# Substitutions in a minibinder against RecX

The target is the regulatory protein RecX from Roseateles.

Target sequence: MARAPLSLKARAIGLLAQREQSRAELRRKLLRIEQQQRARRAEADRAGGESSATAVEDAPESTDKVIEALLDSLTADGYLDENRFVESRVHVRASRFGAQRIQQELAQHGLKLDAEQQAALRATELDRAREVWLRRFGAEPSRDVTEQARQSRFLLARGFAPDLVRRLLKA

Starting binder sequence: SSEKFLMLKKEFLKWAKENGILKEGNEEGKKAVKDFLEKMSKQKKSRIENMEIDEFIAHYYYFLRMKR

Predicted starting complex, target first:
């Protein structure tokens, strides 16, 4: 029996089975998958000549409408959940990055932390910054101005708040 | 319908056996399959009626991730 390509819905659920996705991220992946499937159909038609190789054409539907409807369906069914995406991203990133970097990453997905999430992240940020600092620099005394500046630049680049970085390096 | 679900269940179990999920000694895998099939048996008929085996298997992998 000839094997049919996976449906767009099956592909979307498969991506969500690997990890949480944002709507924007999943949309981009589904667009790319659909473009690849259209290219394969066009190549097969040229290689096999003109025939009834194509089954059904839904001329009035656009790719964008199909993908948005699929995304809505996945959201309604609980497969696509941007709150879970945010929680997952925070969980993965918080051990290495400060709240500012995490917010910047979420903004690329059109998302942001709510007030409760921001407060929770802020409450642990000094301790998290200390752990990152210890892992990278160890227990070396940092009374040298040049070394303090280097360590400060590293922690600021990771998105830790400047007032917390000053407090950490001053102790 | 229940007829479509029974067809998907049979195809899924064949797939699971072929992929070593149902082999003797894999009690964790067997339990996960049982739990998954119970969950899918409670789905609305409208969700199942147009589902093909590739989509059914994708739901199984999603189910496994959510159990973690």
């Amino acid at each position: 029996m000839a094997r049919a390509p996976l449906s767009l819905k099956a592909r979307a659920i498969g991506l969500l089975a690997q990890r949480e996705q944002s709507r924007a991220e999943l949309r981009r992946k589904l667009l790319r998958i659909e473009q690849q499937q259209r290219a394969r159909r066009a190549e097969a038609d040229r290689a096999g000549g003109e025939s009834s190789a194509t089954a059904v054409e839904d001329a009035p539907e656009s790719t964008d409408k199909v993908i948005e409807a699929l995304l809505d369906s996945l959201t309604a069914d609980g497969y696509l959940d941007e709150n879970r995406f945010v929680e997952s991203r925070v969980h993965v990133r918080a051990s290495r990055f400060g709240a500012q970097r995490i917010q910047q990453e979420l903004a690329q997905h059109g998302l942001k932390l709510d007030a409760e999430q921001q407060a929770a992240l802020r409450a642990t940020e000094l301790d998290r910054a200390r752990e990152v600092w210890l892992r990278r620099f160890g227990a070396e005394p940092s009374r040298d101005v040049t070394e303090q500046a280097r360590q400060s630049r590293f922690l600021l680049a990771r998105g830790f708040a400047p007032d917390l970085v000053r407090r950490l390096l001053k102790a | 319908s229940s007829e479509k679900f029974l067809m998907l269940k049979k195809e899924f179990l064949k797939w699971a056996k072929e992929n070593g999920i149902l082999k003797e000694g894999n009690e964790e895998g067997k339990k996960a399959v049982k739990d998954f099939l119970e969950k899918m048996s409670k789905q609305k008929k409208s969700r199942i009626e147009n589902m093909e085996i590739d989509e059914f298997i994708a739901h199984y992998y999603y189910f496994l991730r959510m159990k973690r």

The structures and outcomes described here are all computational predictions, and none has been checked by experiment.

## Binder helix 4 and target residues L6 to A17

The first variant combines E55Y and Y61F, both in helix 4 of the binder. In the starting design, E55 lies against target K9 and forms a salt bridge with it, while Y61 only grazes target A17. Predicted affinity is far lower, so the starting sequence remains the working design. The variant cannot be placed reliably on the target. Loss of the charge pair with K9 is a plausible cause, although the effects of the two substitutions cannot be separated.

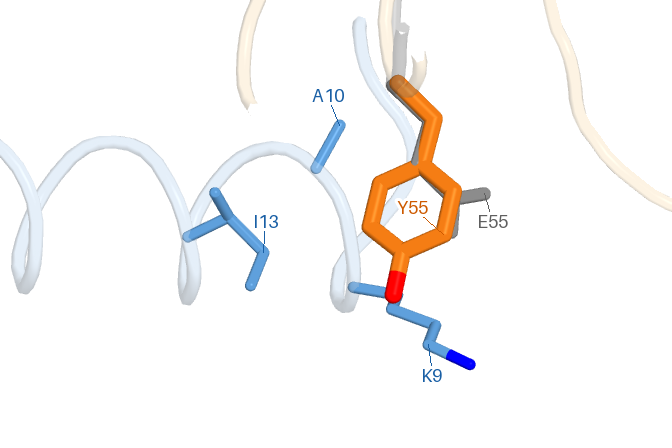
Binder substitution E55Y, with the old side chain in gray, the new one in orange, and target K9, A10 and I13 in blue. The close-ups each come from a single predicted structure, whose polar contacts are dashed; some don't hold up in repeat predictions, and the text doesn't count them.

D54F replaces a helix 4 aspartate that rests on target L6 and hydrogen-bonds to the backbone of target S7. The substitution is predicted to impair binding severely and is dropped. No dependable bound arrangement emerges. Phenylalanine cannot make the hydrogen bond, and its ring may be too large for a position so near the target backbone.

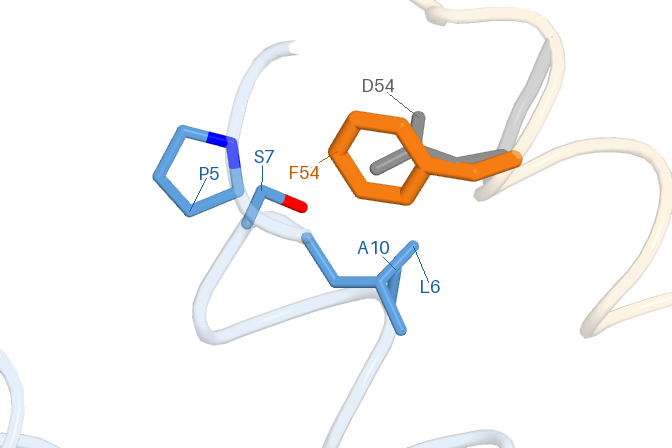
Binder D54F, superimposed on the working design's pose, with target P5, L6, S7 and A10.

Y61L exchanges the binder tyrosine that grazes target A17 for leucine. This variant comes out far ahead in the prediction and becomes the working design. L61 makes the same marginal contact with A17, so the contacts do not explain the gain. Leucine is smaller than tyrosine and more favorable in helices, and it may help helix 4 adopt a shape that suits the target.

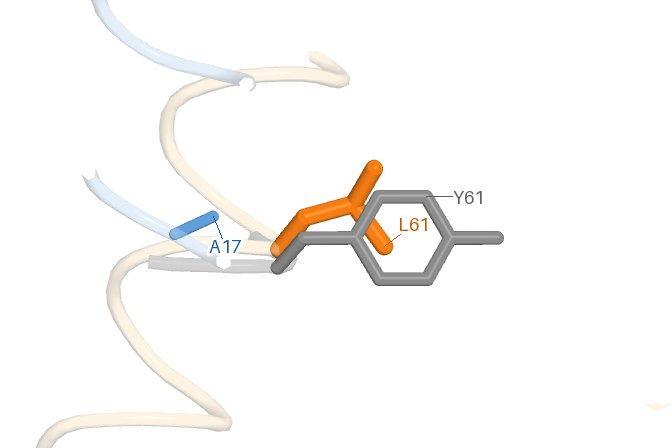
Binder Y61L beside target A17.

## Binder helices 3 and 4 around target I13, D77 and Y79

R47K in binder helix 3 is paired with A58Y in helix 4. R47 forms a salt bridge with target D77, and A58 sits against target A10 and I13. Predicted affinity is lower, and the pair is not adopted. K47 keeps the salt bridge, while Y58 reaches target L6 and G14 as well as A10 and I13. Elsewhere, binder D54 gains a salt bridge with target R3 and binder E55 gains contact with target A10, but binder R65 loses contact with target Q18. The bulky ring may shift the helix unfavorably despite the added contacts, though its effect is not isolated.

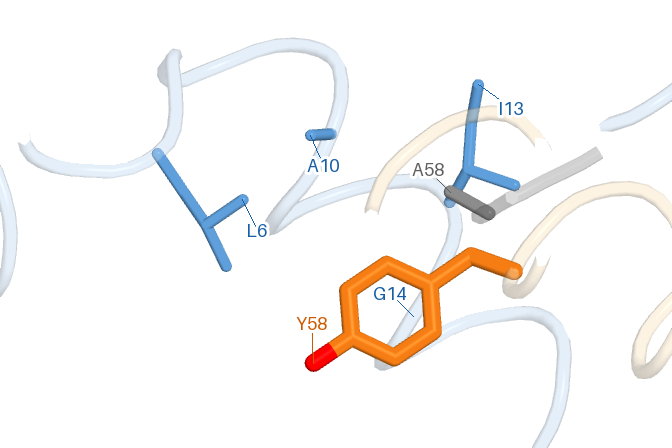
Binder A58Y with target L6, A10, I13 and G14.

The next variant carries Y62A and R68N. Binder Y62, in helix 4, nestles against target L16, A17 and Y79 and hydrogen-bonds to target R84, whereas binder R68 lies in a loop without persistent target contact. The variant falls far behind in the prediction and is discarded. Its position on the target is uncertain. The likelier cause is Y62A, because a methyl group cannot cover the largely nonpolar patch that the ring occupies.

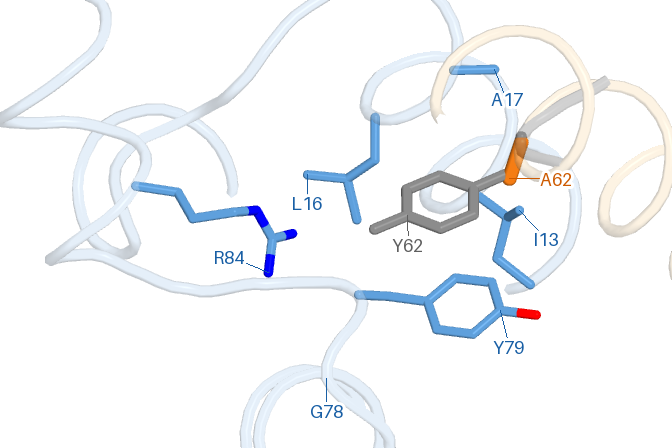
Binder Y62A, superimposed on the working design's pose, with target I13, L16, A17, G78, Y79 and R84.

R47K appears again, now with H59S in helix 4. Binder R47 pairs with target D77, and binder H59 lies against target I13 and Y79, forming a hydrogen bond to the latter. Together the substitutions are predicted to improve binding, and both enter the working design. K47 rests against D77 and retains the salt bridge. S59 still hydrogen-bonds to Y79 but gives up the histidine's packing. A smaller residue may let the helix settle more comfortably, but neither substitution can be credited alone.

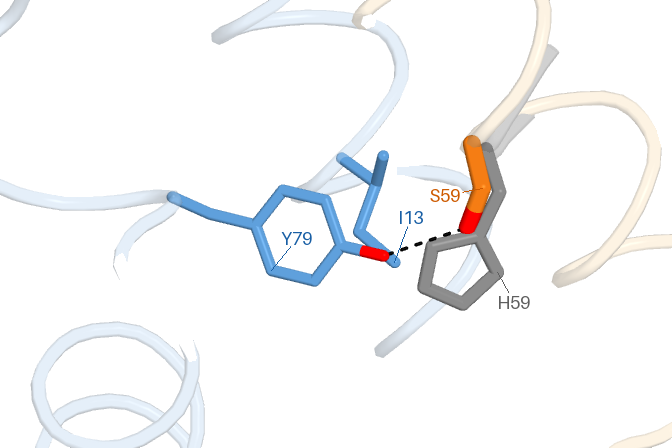
Binder H59S with target I13 and Y79.

Four binder substitutions are then made together: S1M, S46E, D54G and Y62F. Neither S1, at the N terminus, nor S46, in helix 3, contacts the target consistently. D54 now lies against target L6 and A10 and hydrogen-bonds to S7. Y62 covers target L16, A17 and Y79, with hydrogen bonds to R84 and the G78 backbone. Predicted affinity is higher, and all four are carried forward.

M1 and E46 remain outside the interface, and G54 only brushes L6 and A10. F62 preserves the ring's packing without the hydrogen bonds, and binder R65 gains a hydrogen bond to the backbone of target A17. The source of the improvement is unresolved, but the hydrogen bonds from positions 54 and 62 appear dispensable in this setting. That makes bulk the more likely problem with D54F.

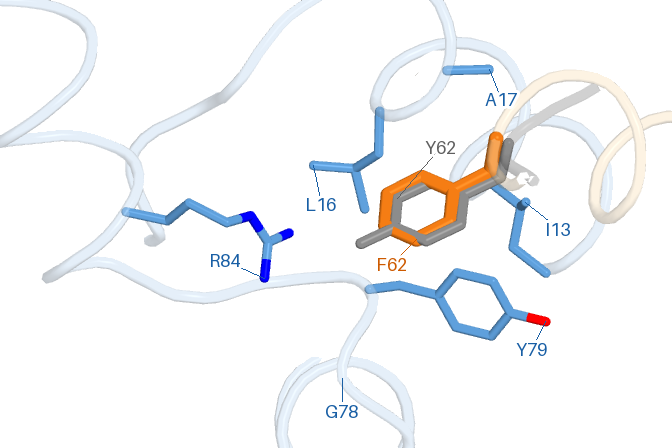
Binder Y62F with target I13, L16, A17, G78, Y79 and R84.

## Binder helices 1 and 3

E11D shortens an acidic side chain in binder helix 1 that has no lasting contact with the target. Predicted affinity is essentially unchanged, and the working design keeps E11. D11 does not engage the target either, which fits a neutral result for so conservative a change.

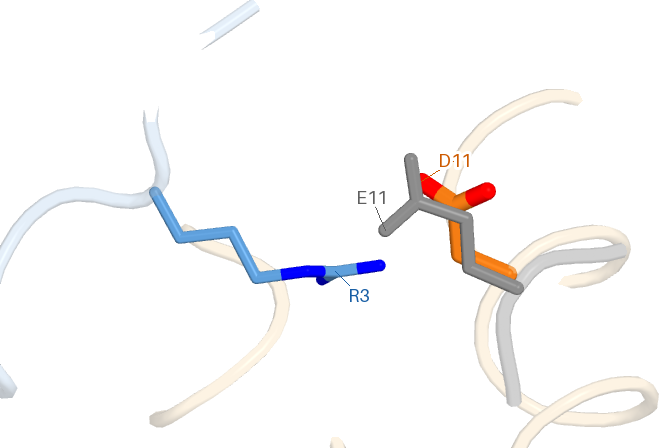
Binder E11D, shown with target R3.

K47Q removes the positive charge from the binder residue that forms a salt bridge with target D77. The variant comes out about level in the prediction, and K47 stays. Q47 makes only a glancing contact with D77. The salt bridge therefore seems to contribute little, perhaps because water solvates the two charges nearly as well as they satisfy each other.

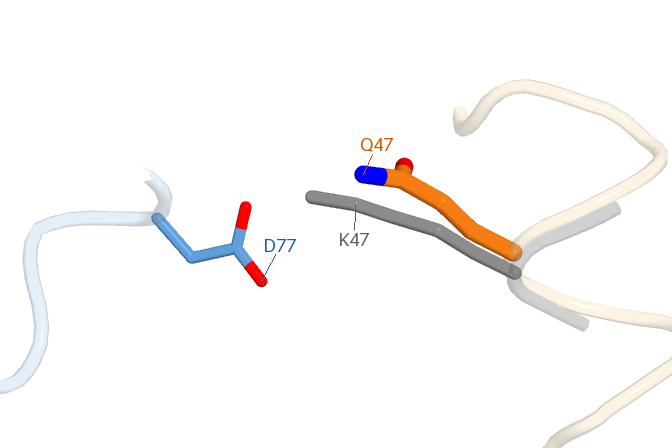
Binder K47Q beside target D77.

## The target-facing side of helix 4, and helix 1

Another variant combines E52M, E55Y, A58F and L61F. Binder E52 is a loop residue with no regular target contact. In helix 4, E55 lies along target K9, A10 and I13 and forms a salt bridge with K9, A58 meets target I13, and L61 skims target A17. The combination is predicted to impair binding greatly, and none of it is kept. No reliable complex is obtained. Three aromatic rings may crowd this face of the helix, and the charge pair with K9 is removed as well. The first variant also has Y55 and F61, so their individual effects remain unknown.

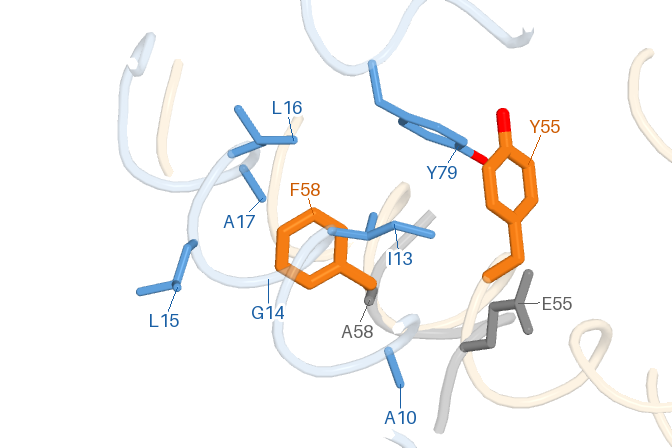
Binder A58F and E55Y, superimposed on the working design's pose, with target A10, I13, G14, L15, L16, A17 and Y79.

E11G removes the side chain of the binder's helix 1 glutamate, which makes no sustained contact with the target. There is no appreciable change in predicted affinity, and E11 is again retained. G11 likewise stays out of the interface. With both aspartate and the helix-weakening glycine tolerated, this position appears to matter little for modelled binding.

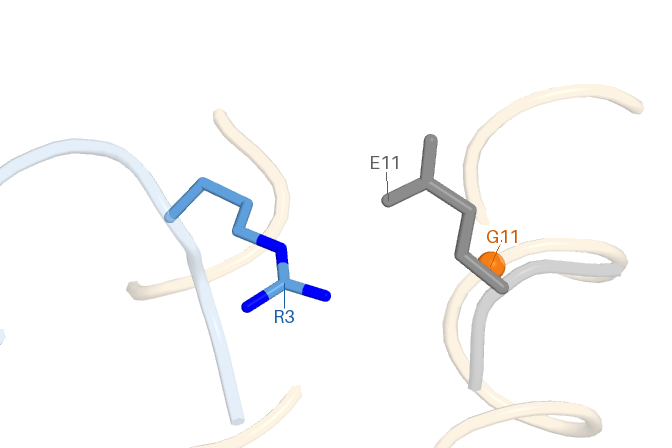
Binder E11G, shown with target R3.

## Binder helix 4 against target K9, I13, L16 and Y79

F62Q puts a polar amide in place of the binder ring that covers target L16, A17 and Y79. Predicted affinity is much lower, so F62 remains. The variant has no well-defined binding mode. As with alanine at this position, the probable cause is the loss of a broad hydrophobic surface that matches the target patch.

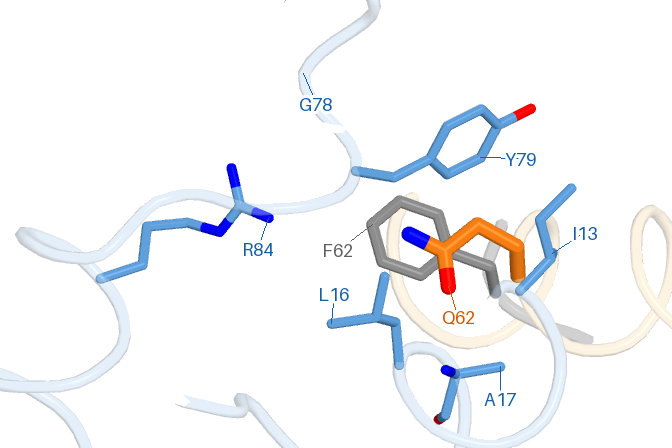
Binder F62Q with target I13, L16, A17, G78, Y79 and R84.

E55R and A58I are introduced together. Binder E55 pairs with target K9 and packs along K9, A10 and I13, while binder A58 contacts I13. In the prediction this variant ends up far behind, and the working design is unchanged. Its contacts cannot be assigned with confidence. Arginine would set a positive charge beside K9, and the branched isoleucine may not fit where alanine does. Either or both could account for the loss.

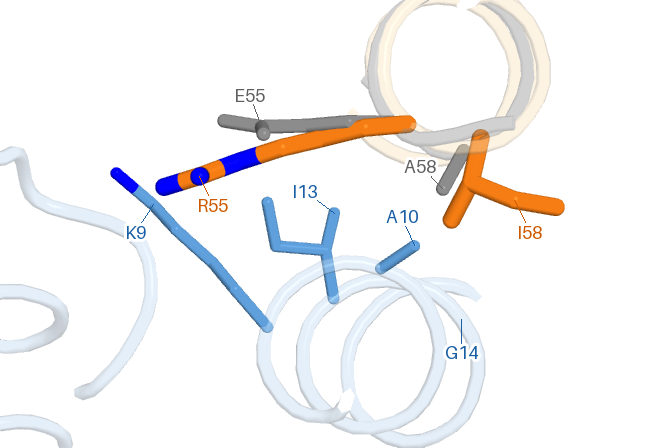
Binder E55R and A58I, superimposed on the working design's pose, with target K9, A10, I13 and G14.

S59A deletes the hydroxyl of the binder serine that hydrogen-bonds to target Y79. Binding is predicted to be about the same, and serine is kept. A59 lacks the hydrogen bond and touches target I13 and Y79 only lightly. This suggests that small size matters more here than the hydrogen bond does.

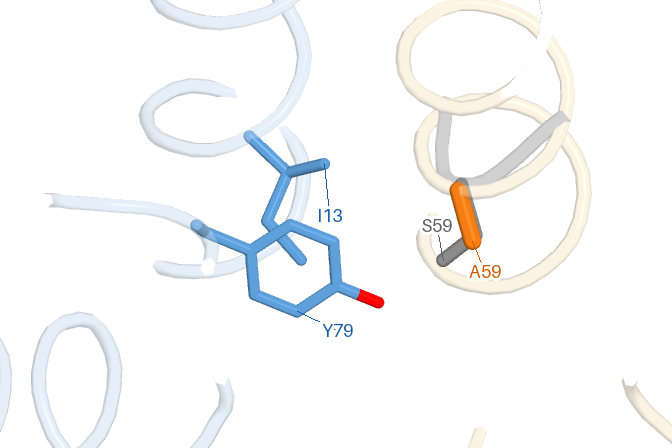
Binder S59A with target I13 and Y79.

F62R replaces the binder phenylalanine on target L16, A17 and Y79 with a long, positively charged side chain. The result is a far lower predicted affinity, and the substitution is not adopted. No trustworthy placement of the binder is found. Arginine is large, so size alone appears insufficient. Its charge probably suits neither the nonpolar patch nor the nearby target R84.

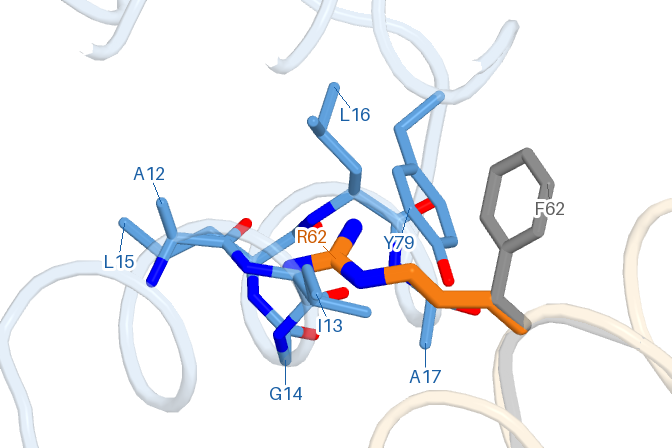
Binder F62R, superimposed on the working design's pose, with target A12, I13, G14, L15, L16, A17 and Y79.

S59Y places a large aromatic residue where the binder serine hydrogen-bonds to target Y79. It is predicted to impair binding sharply, and S59 stays in the working design. Y59 presses against target I13 and Y79 without the hydrogen bond, while binder E55 loses both its salt bridge with target K9 and its contact with I13. The ring seems to gain its own packing at the expense of E55, one helical turn away. This agrees with the tolerance of serine and alanine at position 59.

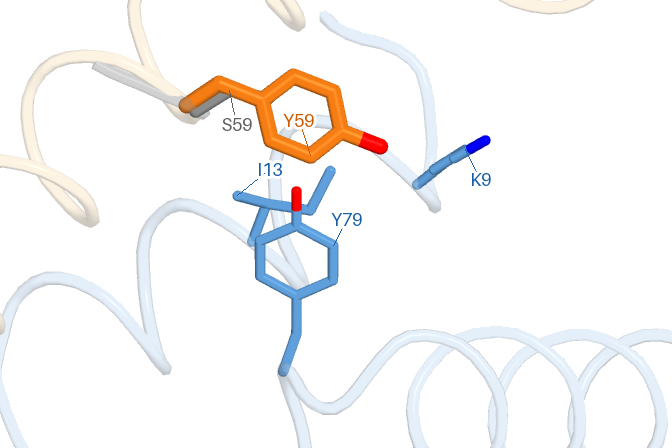
Binder S59Y with target K9, I13 and Y79.

F62E substitutes a negatively charged side chain for the binder ring resting on target L16, A17 and Y79. The variant comes out far behind in the prediction, and F62 is retained. Its bound structure is poorly determined. Glutamate could in principle pair with target R84, but any such attraction apparently fails to make up for the ring. Since neutral polar, positive and negative replacements all fare badly, lost hydrophobic packing is the simplest shared explanation.

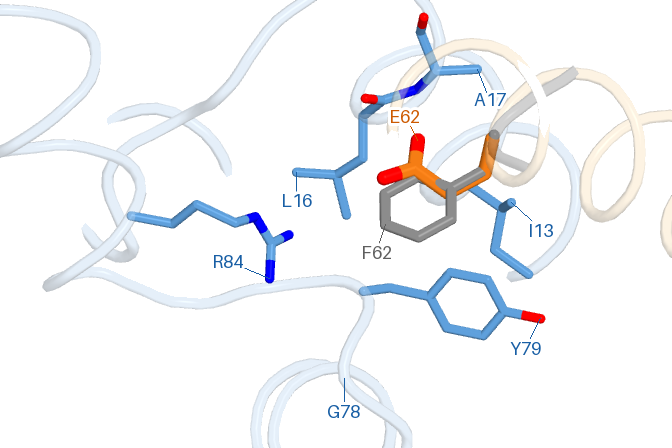
Binder F62E, superimposed on the working design's pose, with target I13, L16, A17, G78, Y79 and R84.

## The interface as a whole

The best design overall is the working design carrying S1M, S46E, R47K, D54G, H59S, Y61L and Y62F. Its predicted affinity is far higher than that of the starting design, and its interface is modelled with confidence.

Final binder sequence: MSEKFLMLKKEFLKWAKENGILKEGNEEGKKAVKDFLEKMSKQKKEKIENMEIGEFIASYLFFLRMKR

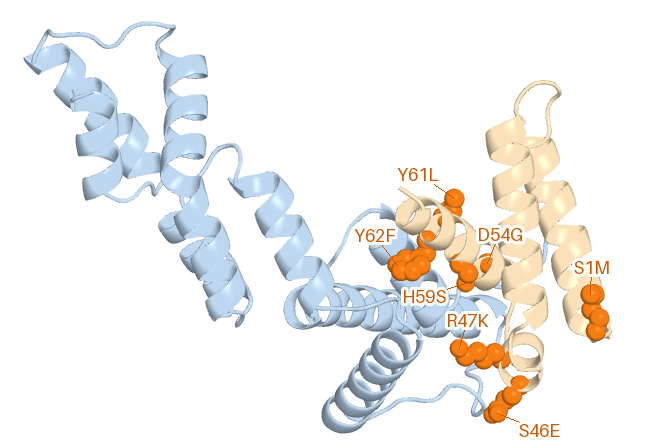
The final complex, with the target in pale blue, the binder in pale orange, and side chains that differ from the starting design as orange spheres.

The predictions favor a binder that presents helix 4 to RecX with an aromatic ring at position 62, covering target L16, A17 and Y79. Phenylalanine is sufficient there. They also favor keeping glutamate at binder position 55, where it pairs with target K9 and packs along A10 and I13, although it is never substituted alone. Binder R65 forms a salt bridge with target E20 and hydrogen bonds to the backbone of L16 and A17, despite lying near the like charge of target R84, and binder M66 rests against R84. Neither R65 nor M66 is varied, so their importance is inferred from the modelled structure only.

Around these contacts, the predictions prefer compact binder residues: glycine or aspartate at 54, alanine at 58, and serine or alanine at 59. Leucine is strongly favored over tyrosine at 61, even though it hardly contacts the target. The salt bridge from binder position 47 to target D77 appears optional, and binder position 11 tolerates both replacements tried.

The clearest changes to avoid are glutamine or a charged residue at binder position 62 and a large aromatic ring at 54 or 59. On the weaker evidence of combined substitutions, the predictions also disfavor alanine at 62, bulky residues at 58, and tyrosine or arginine at 55.